The target was a stress-response A/B barrel domain-containing protein from a flowering plant, possibly one domain of a longer chain. The site combined a helical stretch, carrying exposed hydrophobic side chains, with the loop and strand that follow it. The binder was a nanobody (VHH).

Target sequence: MEEGEVKHIVLAKFKESVSEEEIQESIKQYANLVNLVPSMKAFSWGKDLSKENMQQGFTHVFESTFESTQGVAEYVSHPSHVEYATLLLSQLDNVIVVDYKPTPVRL

Starting nanobody: QLQLVESGGGLVQAGGSLRLSCTASGSGYIMGWFRQGPGKEREFVASILAITGSTYYVDSVKGRFTISRDNAKNTLYLQMNSLKSEDTAVYYCAAIQIPGGKVHDHWGKGTRVTVSS

Modelled complex:
């Protein structure tokens, strides 16, 4: 039985020393992992829009889609990911990473 | 606070080998090597992700250098084979720790490698 899709969520707070131009270049490199890593099927990102003051300083959300947990494992060990993770982490003050499988909810 | 101490640098003839060591006072999520040649900017050489052992190398050293780690000794290695004069640089050990989601960068003081032709 094939495993359902997995969402890979990264919450980020960039260092103040990292310019908006550098952030946009970093995002382009993140997005390009879709082209370099076969198991990575989709990527999107956004800035925090919350108004409840509960974001804990995180400013950016990155979402990647994989077809399986094996796909995430292949991504994590992939040389292009190791290269990009080294860059991204050097630009951040804080990071949270969560992997989950969407569970359908009937209402 | 993580302490990183490099050793193993020296003078070697082109085509020769050296093994660099970096003794760490703890573990990093990502550890790696950077180098700075005379009159050049610091450049990435290799990194290793601690939890999977996955590695990445800059193209210019791929196939010649091997990064590895001894978890029991908290020691990072860079095996440098088939050395070229272009590899002459100060080599820096680096680590990233993320305690509670907070990212900390750590750097050693460096060890000098000189490759003579």
């Amino acid at each position: 039985m094939e495993e359902g899709e997995v969402k890979h969520i990264v919450l980020a707070k960039f260092k103040e020393s990292v310019s908006e131009e550098e952030i946009q270049e970093s995002i382009k490199q993140y997005a390009n992992l879709v082209n370099l890593v076969p198991s990575m099927k989709a990527f999107s990102w956004g800035k925090d829009l919350s108004k409840e003051n509960m974001q804990q300083g995180f400013t950016h959300v990155f979402e990647s889609t994989f077809e399986s947990t094996q796909g995430v494992a292949e991504y994590v060990s992939h040389p292009s990911h190791v290269e990009y993770a080294t860059l991204l982490l050097s630009q951040l003050d804080n990071v949270i990473v969560v992997d989950y499988k969407p569970t359908p909810v009937r209402l | 606070q993580l302490q990183l101490v490099e050793s193993g640098g020296g003078l070697v003839q082109a085509g020769g080998s050296l093994r660099l060591s970096c003794t760490a006072s703890g573990s990093g999520y990502i550890m790696g090597w950077f180098r700075q040649g005379p009159g050049k900017e610091r450049e990435f050489v290799a990194s290793i992700l601690a939890i999977t052992g996955s590695t990445y190398y800059v193209d210019s050293v791929k196939g010649r250098f091997t990064i590895s780690r001894d978890n029991a000794k908290n020691t990072l290695y860079l095996q440098m084979n088939s050395l070229k004069s272009e590899d002459t640089a100060v080599y820096y050990c680096a680590a990233i720790q993320i305690p509670g989601g907070k990212v900390h960068d750590h750097w050693g003081k460096g060890t000098r490698v000189t490759v003579s032709s």

All structures and binding outcomes described here were predicted by computer, and none came from an assay. Residues are numbered sequentially along each chain, not by an antibody scheme.

At the start, binder Y29, I30, I96 and I98 gathered around target L89. Binder Y56 lay against target P79, V82 and E83, while binder G101 and V103 made backbone hydrogen bonds with target V95 and D93, respectively. Each mutant was built on the current lead, meaning the best nanobody up to that point.

The first mutant, D105E, lengthened an acidic residue that formed a salt bridge with target K15. Predicted binding was stronger, and the mutant became the current lead. The glutamate kept the salt bridge and also touched target S90, so its extra methylene probably added useful reach without sacrificing the charge pair.

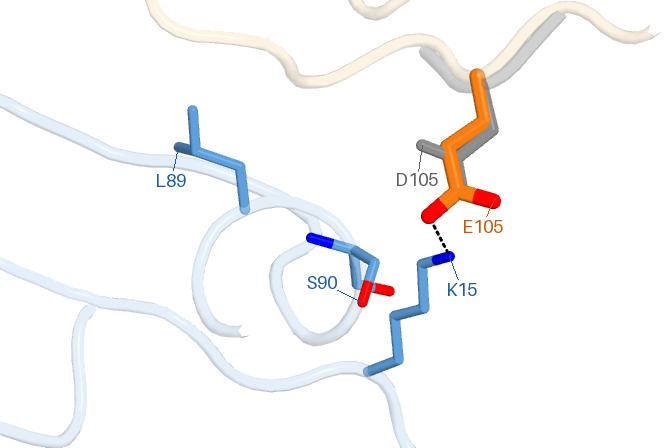
D105E beside target K15, L89 and S90, with the old side chain in gray, the new one in orange and target residues in blue. Only one of the repeated predictions is pictured each time, with dashes for its possible hydrogen bonds; the text goes by what most predictions agree on, which may be fewer bonds.

I51L+S54E+Y56H changed an isoleucine that grazed target V76, a serine hydrogen-bonded to the backbone of target S77, and the tyrosine that covered target P79 and V82 and hydrogen-bonded to E83. The combination was predicted to be very damaging, and no reliable binding pose emerged. Histidine may have covered too little of the helix, or the new negative charge may have been unwelcome.

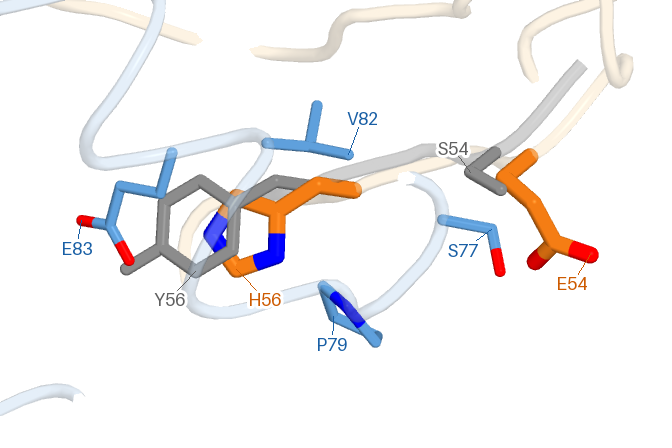
Y56H and S54E with target S77, P79, V82 and E83.

In Y29L+I30P+G101N, the outgoing residues touched target L89, A85 and the backbone of V95, respectively. The modelled interaction got much weaker. The nanobody could not be placed with confidence; proline, which restricts the backbone, might have distorted its loop, though the other mutations could share the blame.

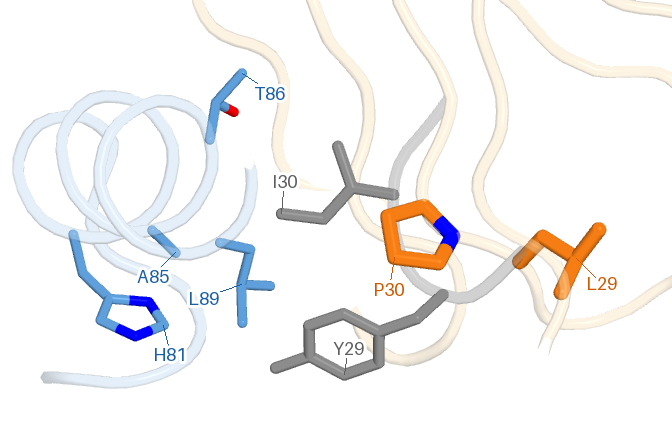
I30P and Y29L, overlaid on the current lead's pose, with target H81, A85, T86 and L89.

Y29D+T52D+S54R put charges where the tyrosine had rested on target L89 and the threonine and serine had met target S77. This mutant was expected to be a far weaker binder, and its pose was uncertain. Charged groups are costly to remove from water, so aspartate was plausibly a poor partner for a leucine.

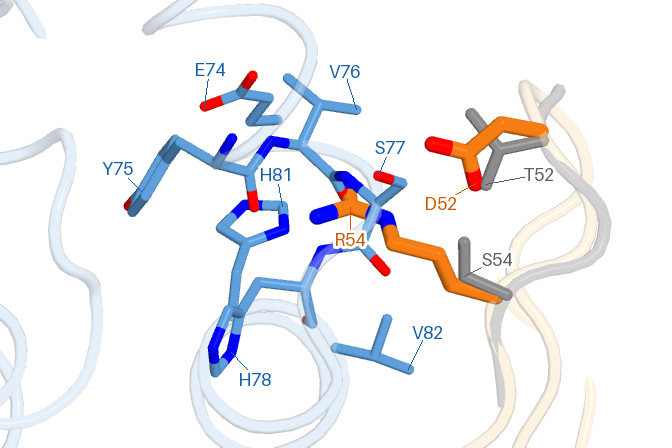
S54R and T52D, overlaid on the current lead's pose, with target residues including V76, S77 and V82.

Next came I30L+T52V+G101A, at residues contacting target A85, S77 and the V95 backbone, respectively. The set was predicted to be advantageous and was carried forward. Binder L30 now met target T86, and V52 met target V76. Binder A101 kept the V95 bond, added a hydrogen bond to target N94 and touched the target's I96. Elsewhere, binder L49 gained contact with target V82, and binder V103 with target V95. A closer hydrophobic fit was a likely reason, though these contacts did not show which mutation mattered most.

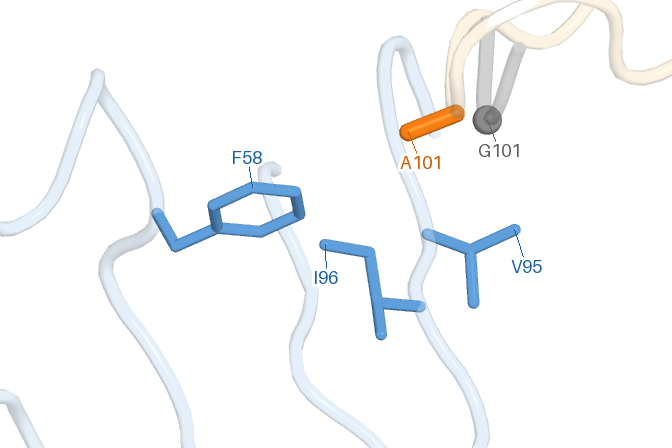
G101A with target F58, V95 and I96.

L49M+Y56I+I96W altered the leucine against target V76 and V82, the tyrosine across target P79, V82 and E83, and the isoleucine on target L89. Predicted binding was much weaker, with no dependable pose. Isoleucine could not supply the tyrosine's hydrogen bond, and tryptophan may have crowded the cluster around target L89.

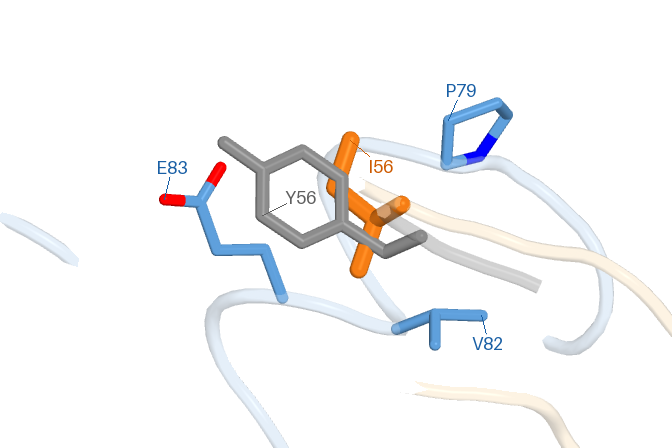
Y56I with target P79, V82 and E83.

T55M+Y56H+I98Y replaced the same tyrosine, a threonine skimming target P79 and V82, and an isoleucine lying on target V95. These mutations were expected to hurt badly, and the model offered no trustworthy contacts. As in the earlier mutant containing Y56H, the smaller, more polar ring was a suspect, but it was never tested alone.

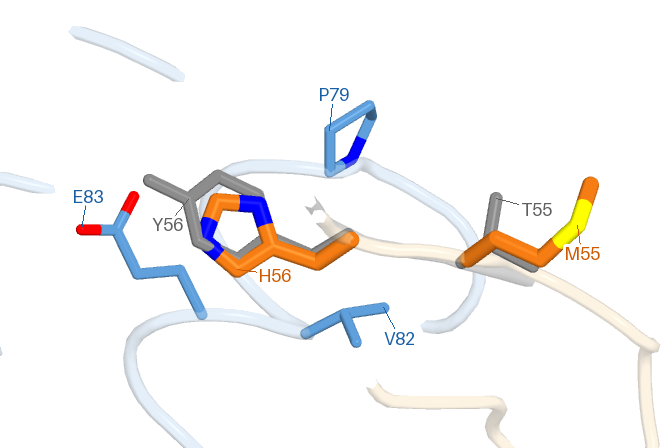
Y56H and T55M with target P79, V82 and E83.

I96V+I98Y+K102Q changed the isoleucines on target L89 and V95, plus a lysine at the fringe of target D93 and N94. The result was expected to be a much weaker binder and lacked a convincing pose. Shrinking one hydrophobic side chain while enlarging its neighbour may have spoiled their joint fit.

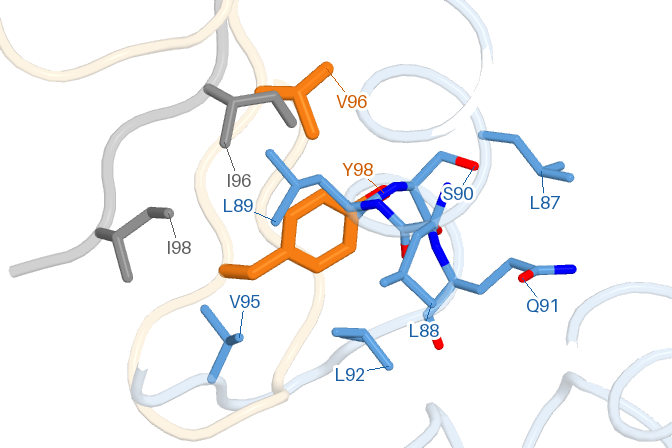
I98Y and I96V, overlaid on the current lead's pose, with target residues including L89, L92 and V95.

S54G removed the side chain that touched target S77 and hydrogen-bonded to its backbone. The modelled interaction got stronger, making this the current lead. Glycine only brushed target S77 and V82, so the contacts did not explain the gain. Its backbone freedom may have let the loop settle more comfortably, outweighing the lost hydrogen bond.

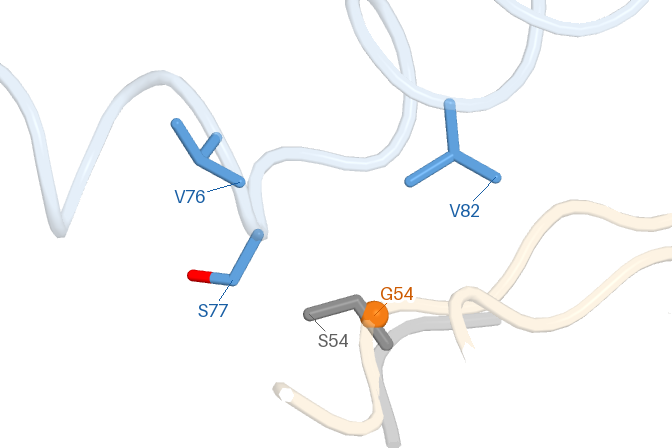
S54G with target V76, S77 and V82.

L30N+T55M+K102V exchanged a leucine, by now against target T86 and L89, and two residues with only glancing contacts on the helix and strand. It was predicted to be severely damaging, leaving the pose unresolved. Putting a polar amide beside target L89 was one plausible cause.

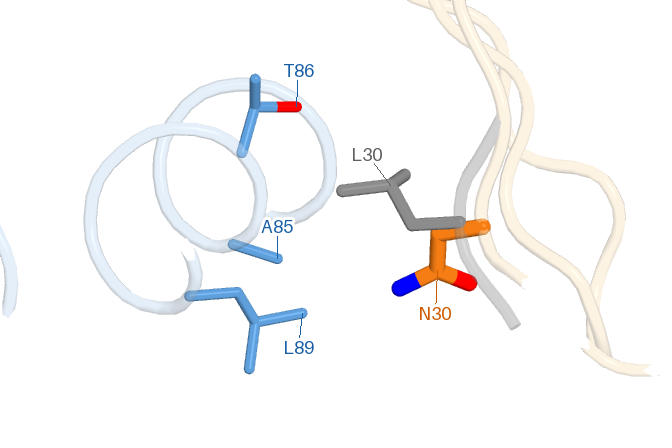
L30N, overlaid on the current lead's pose, with target A85, T86 and L89.

H104Y changed a histidine that made no consistent contact with the target. Predicted binding was far weaker, and no reliable pose remained. Direct contacts offered no explanation; the histidine might have supported the shape of the loop that paired with the target strand.

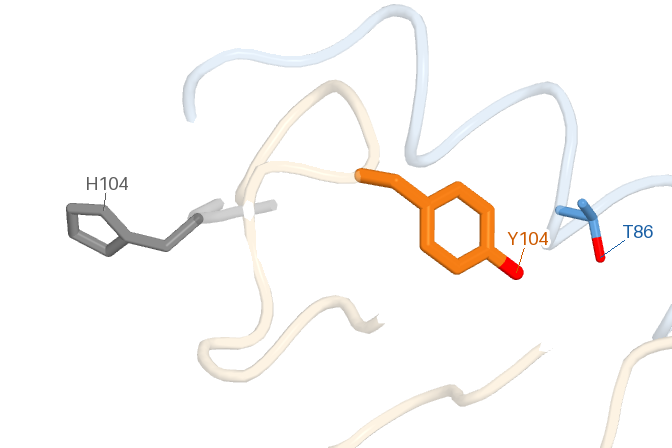
H104Y, overlaid on the current lead's pose, with target T86.

L30I restored the starting residue in place of the leucine touching target T86 and L89. This was expected to hurt. Isoleucine kept T86 but lost L89, although binder I98 picked up a contact there. Because the two side chains are isomers, the difference probably lay in shape: leucine branches farther from the backbone.

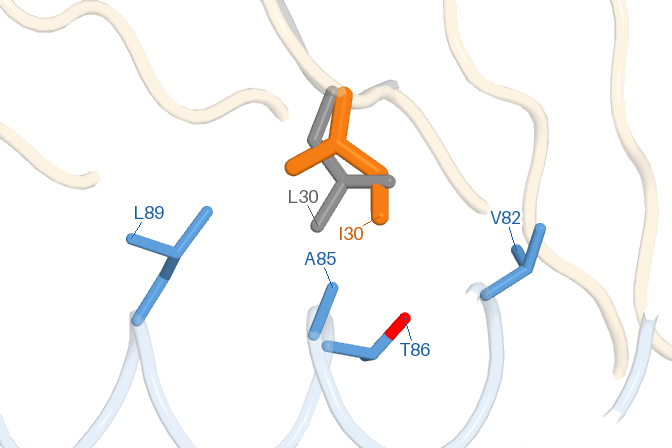
L30I with target V82, A85, T86 and L89.

L30V put a shorter side chain at the same contact with target T86 and L89. The modelled interaction got much weaker, and the pose became uncertain. Valine branches like isoleucine but has one carbon fewer, suggesting that reach mattered here as well as shape.

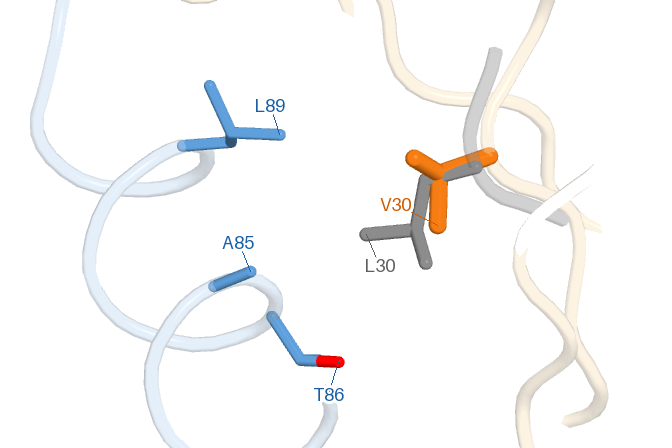
L30V, overlaid on the current lead's pose, with target A85, T86 and L89.

V52E+Y56S+A101Y replaced the valine on target V76, the tyrosine on the helix and the alanine beside target N94, V95 and I96. The set was predicted to be tolerated, with little net change, and the current lead stayed. Binder S56 still touched target P79, V82 and E83, hydrogen-bonding to the P79 backbone instead of E83. Binder Y101 reached target F58, while E52 largely let go of target V76. Target L89 lost binder L30 but gained I98 and V103. Gains and losses apparently balanced, and tyrosine at 56 was dispensable in this combination.

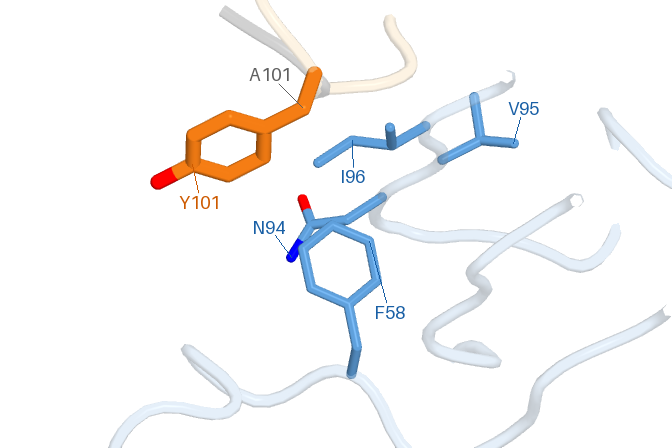
A101Y with target F58, N94, V95 and I96.

G54Q+T55Q+A101T enlarged two residues that lightly touched target S77 and V82, along with the alanine on the target strand. This mutant was expected to be a far weaker binder. Binder Q54 lay against target S77, P79 and V82, and T101 reached target F58, but binder L30 lost target L89 and V52 lost target V76. The added bulk may have shifted the nanobody away from more valuable hydrophobic contacts.

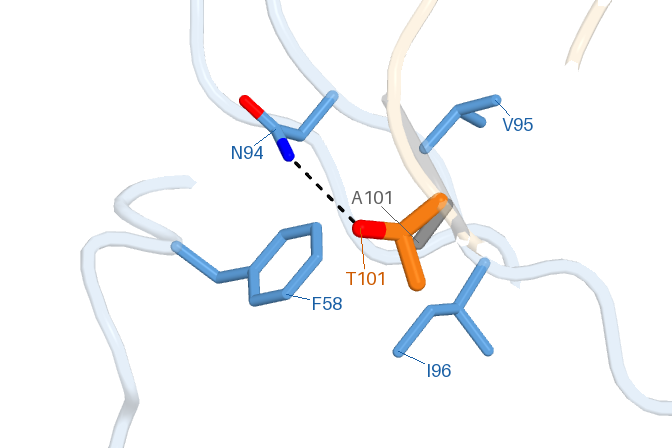
A101T with target F58, N94, V95 and I96.

L30V+I96K+I98M changed two residues touching target L89 and one touching target V95. Predicted binding was much weaker, without a credible pose. L30V had been very damaging alone and could have sufficed, while a lysine beside target L89 may have added to the cost.

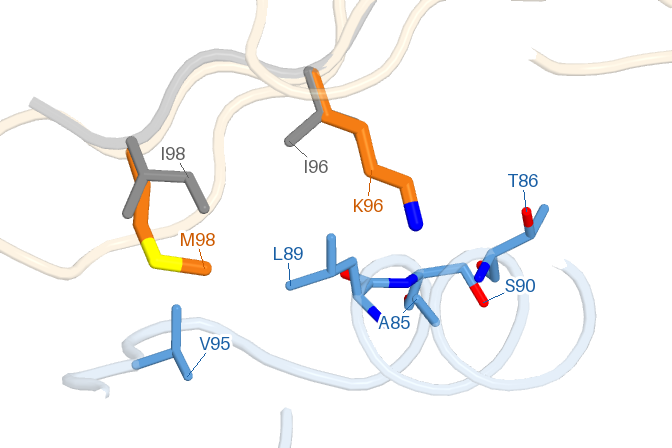
I98M and I96K, overlaid on the current lead's pose, with target residues including T86, L89 and V95.

Y29W+L30I+A101W altered two neighbours of target L89 and the alanine against target N94, V95 and I96. The mutations were expected to hurt greatly, and the complex could not be modelled confidently. L30I was already unfavourable alone, and the large indole rings may have been hard to accommodate. Since tyrosine had fitted at 101, size at that position was not a sufficient explanation.

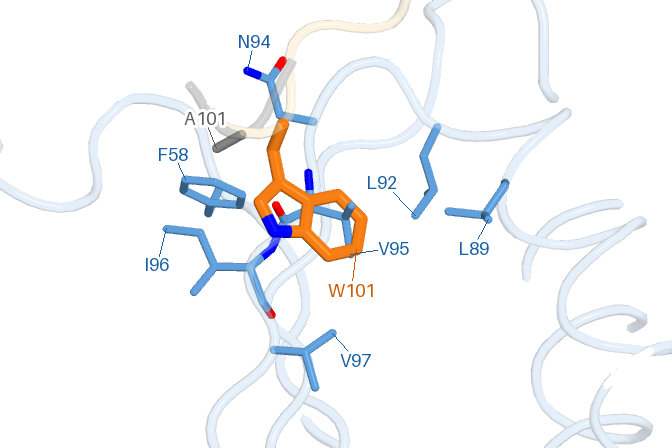
A101W, overlaid on the current lead's pose, with target residues including F58, N94, V95 and I96.

G28A+L49I+A101G changed a glycine with no lasting target contact, the leucine on target V76 and V82, and the alanine on the target strand. The modelled interaction got stronger, and this mutant became the current lead. Binder A28 still made no regular contact, I49 kept target V82, and G101 kept only the backbone bond to target V95. Binder I98 gained target L89 as L30 lost it. These contacts did not account for the improvement, which may have come from loop shape and could not be assigned to one mutation.

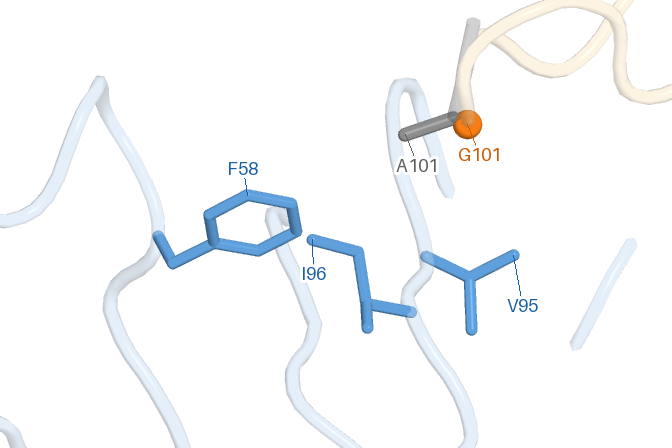
A101G with target F58, V95 and I96.

That last mutant was the best design overall. It carried G28A+I30L+L49I+T52V+S54G+D105E, with position 101 back at its original glycine. Its interface was modelled with confidence, and it was expected to be a much stronger binder than the starting nanobody.

Final nanobody: QLQLVESGGGLVQAGGSLRLSCTASGSAYLMGWFRQGPGKEREFVASIIAIVGGTYYVDSVKGRFTISRDNAKNTLYLQMNSLKSEDTAVYYCAAIQIPGGKVHEHWGKGTRVTVSS

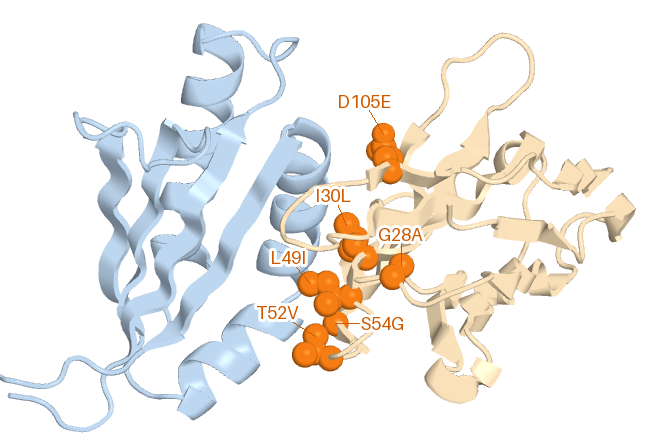
The final complex, with the target in pale blue, the binder in pale orange and side chains that differ from the start as orange spheres.

The predictions favored a binder that covered the target helix with well-fitted, mostly hydrophobic side chains and paired its backbone with the target strand. Binder Y29, I96 and I98 enclosed target L89, while binder L30, F44 and the hydrogen-bonding S47 met target T86. Aliphatic I49 and V52 of the binder covered target V82 and V76, respectively, and binder Y56 spanned target P79, V82 and E83, although serine served there in one combination. Binder G101 and V103 supplied the backbone bonds to target V95 and D93.

Single mutations gave the clearest preferences in the binder: leucine over isoleucine or valine at 30, glycine over serine at 54, histidine over tyrosine at 104, and glutamate over aspartate at 105, although the salt bridge to target K15 was not among the final contacts. Less certainly, because they came in combinations, the predictions argued against charged or small polar residues around target L89, long side chains at binder 54 and 55, and replacing the binder's isoleucines at 96 and 98.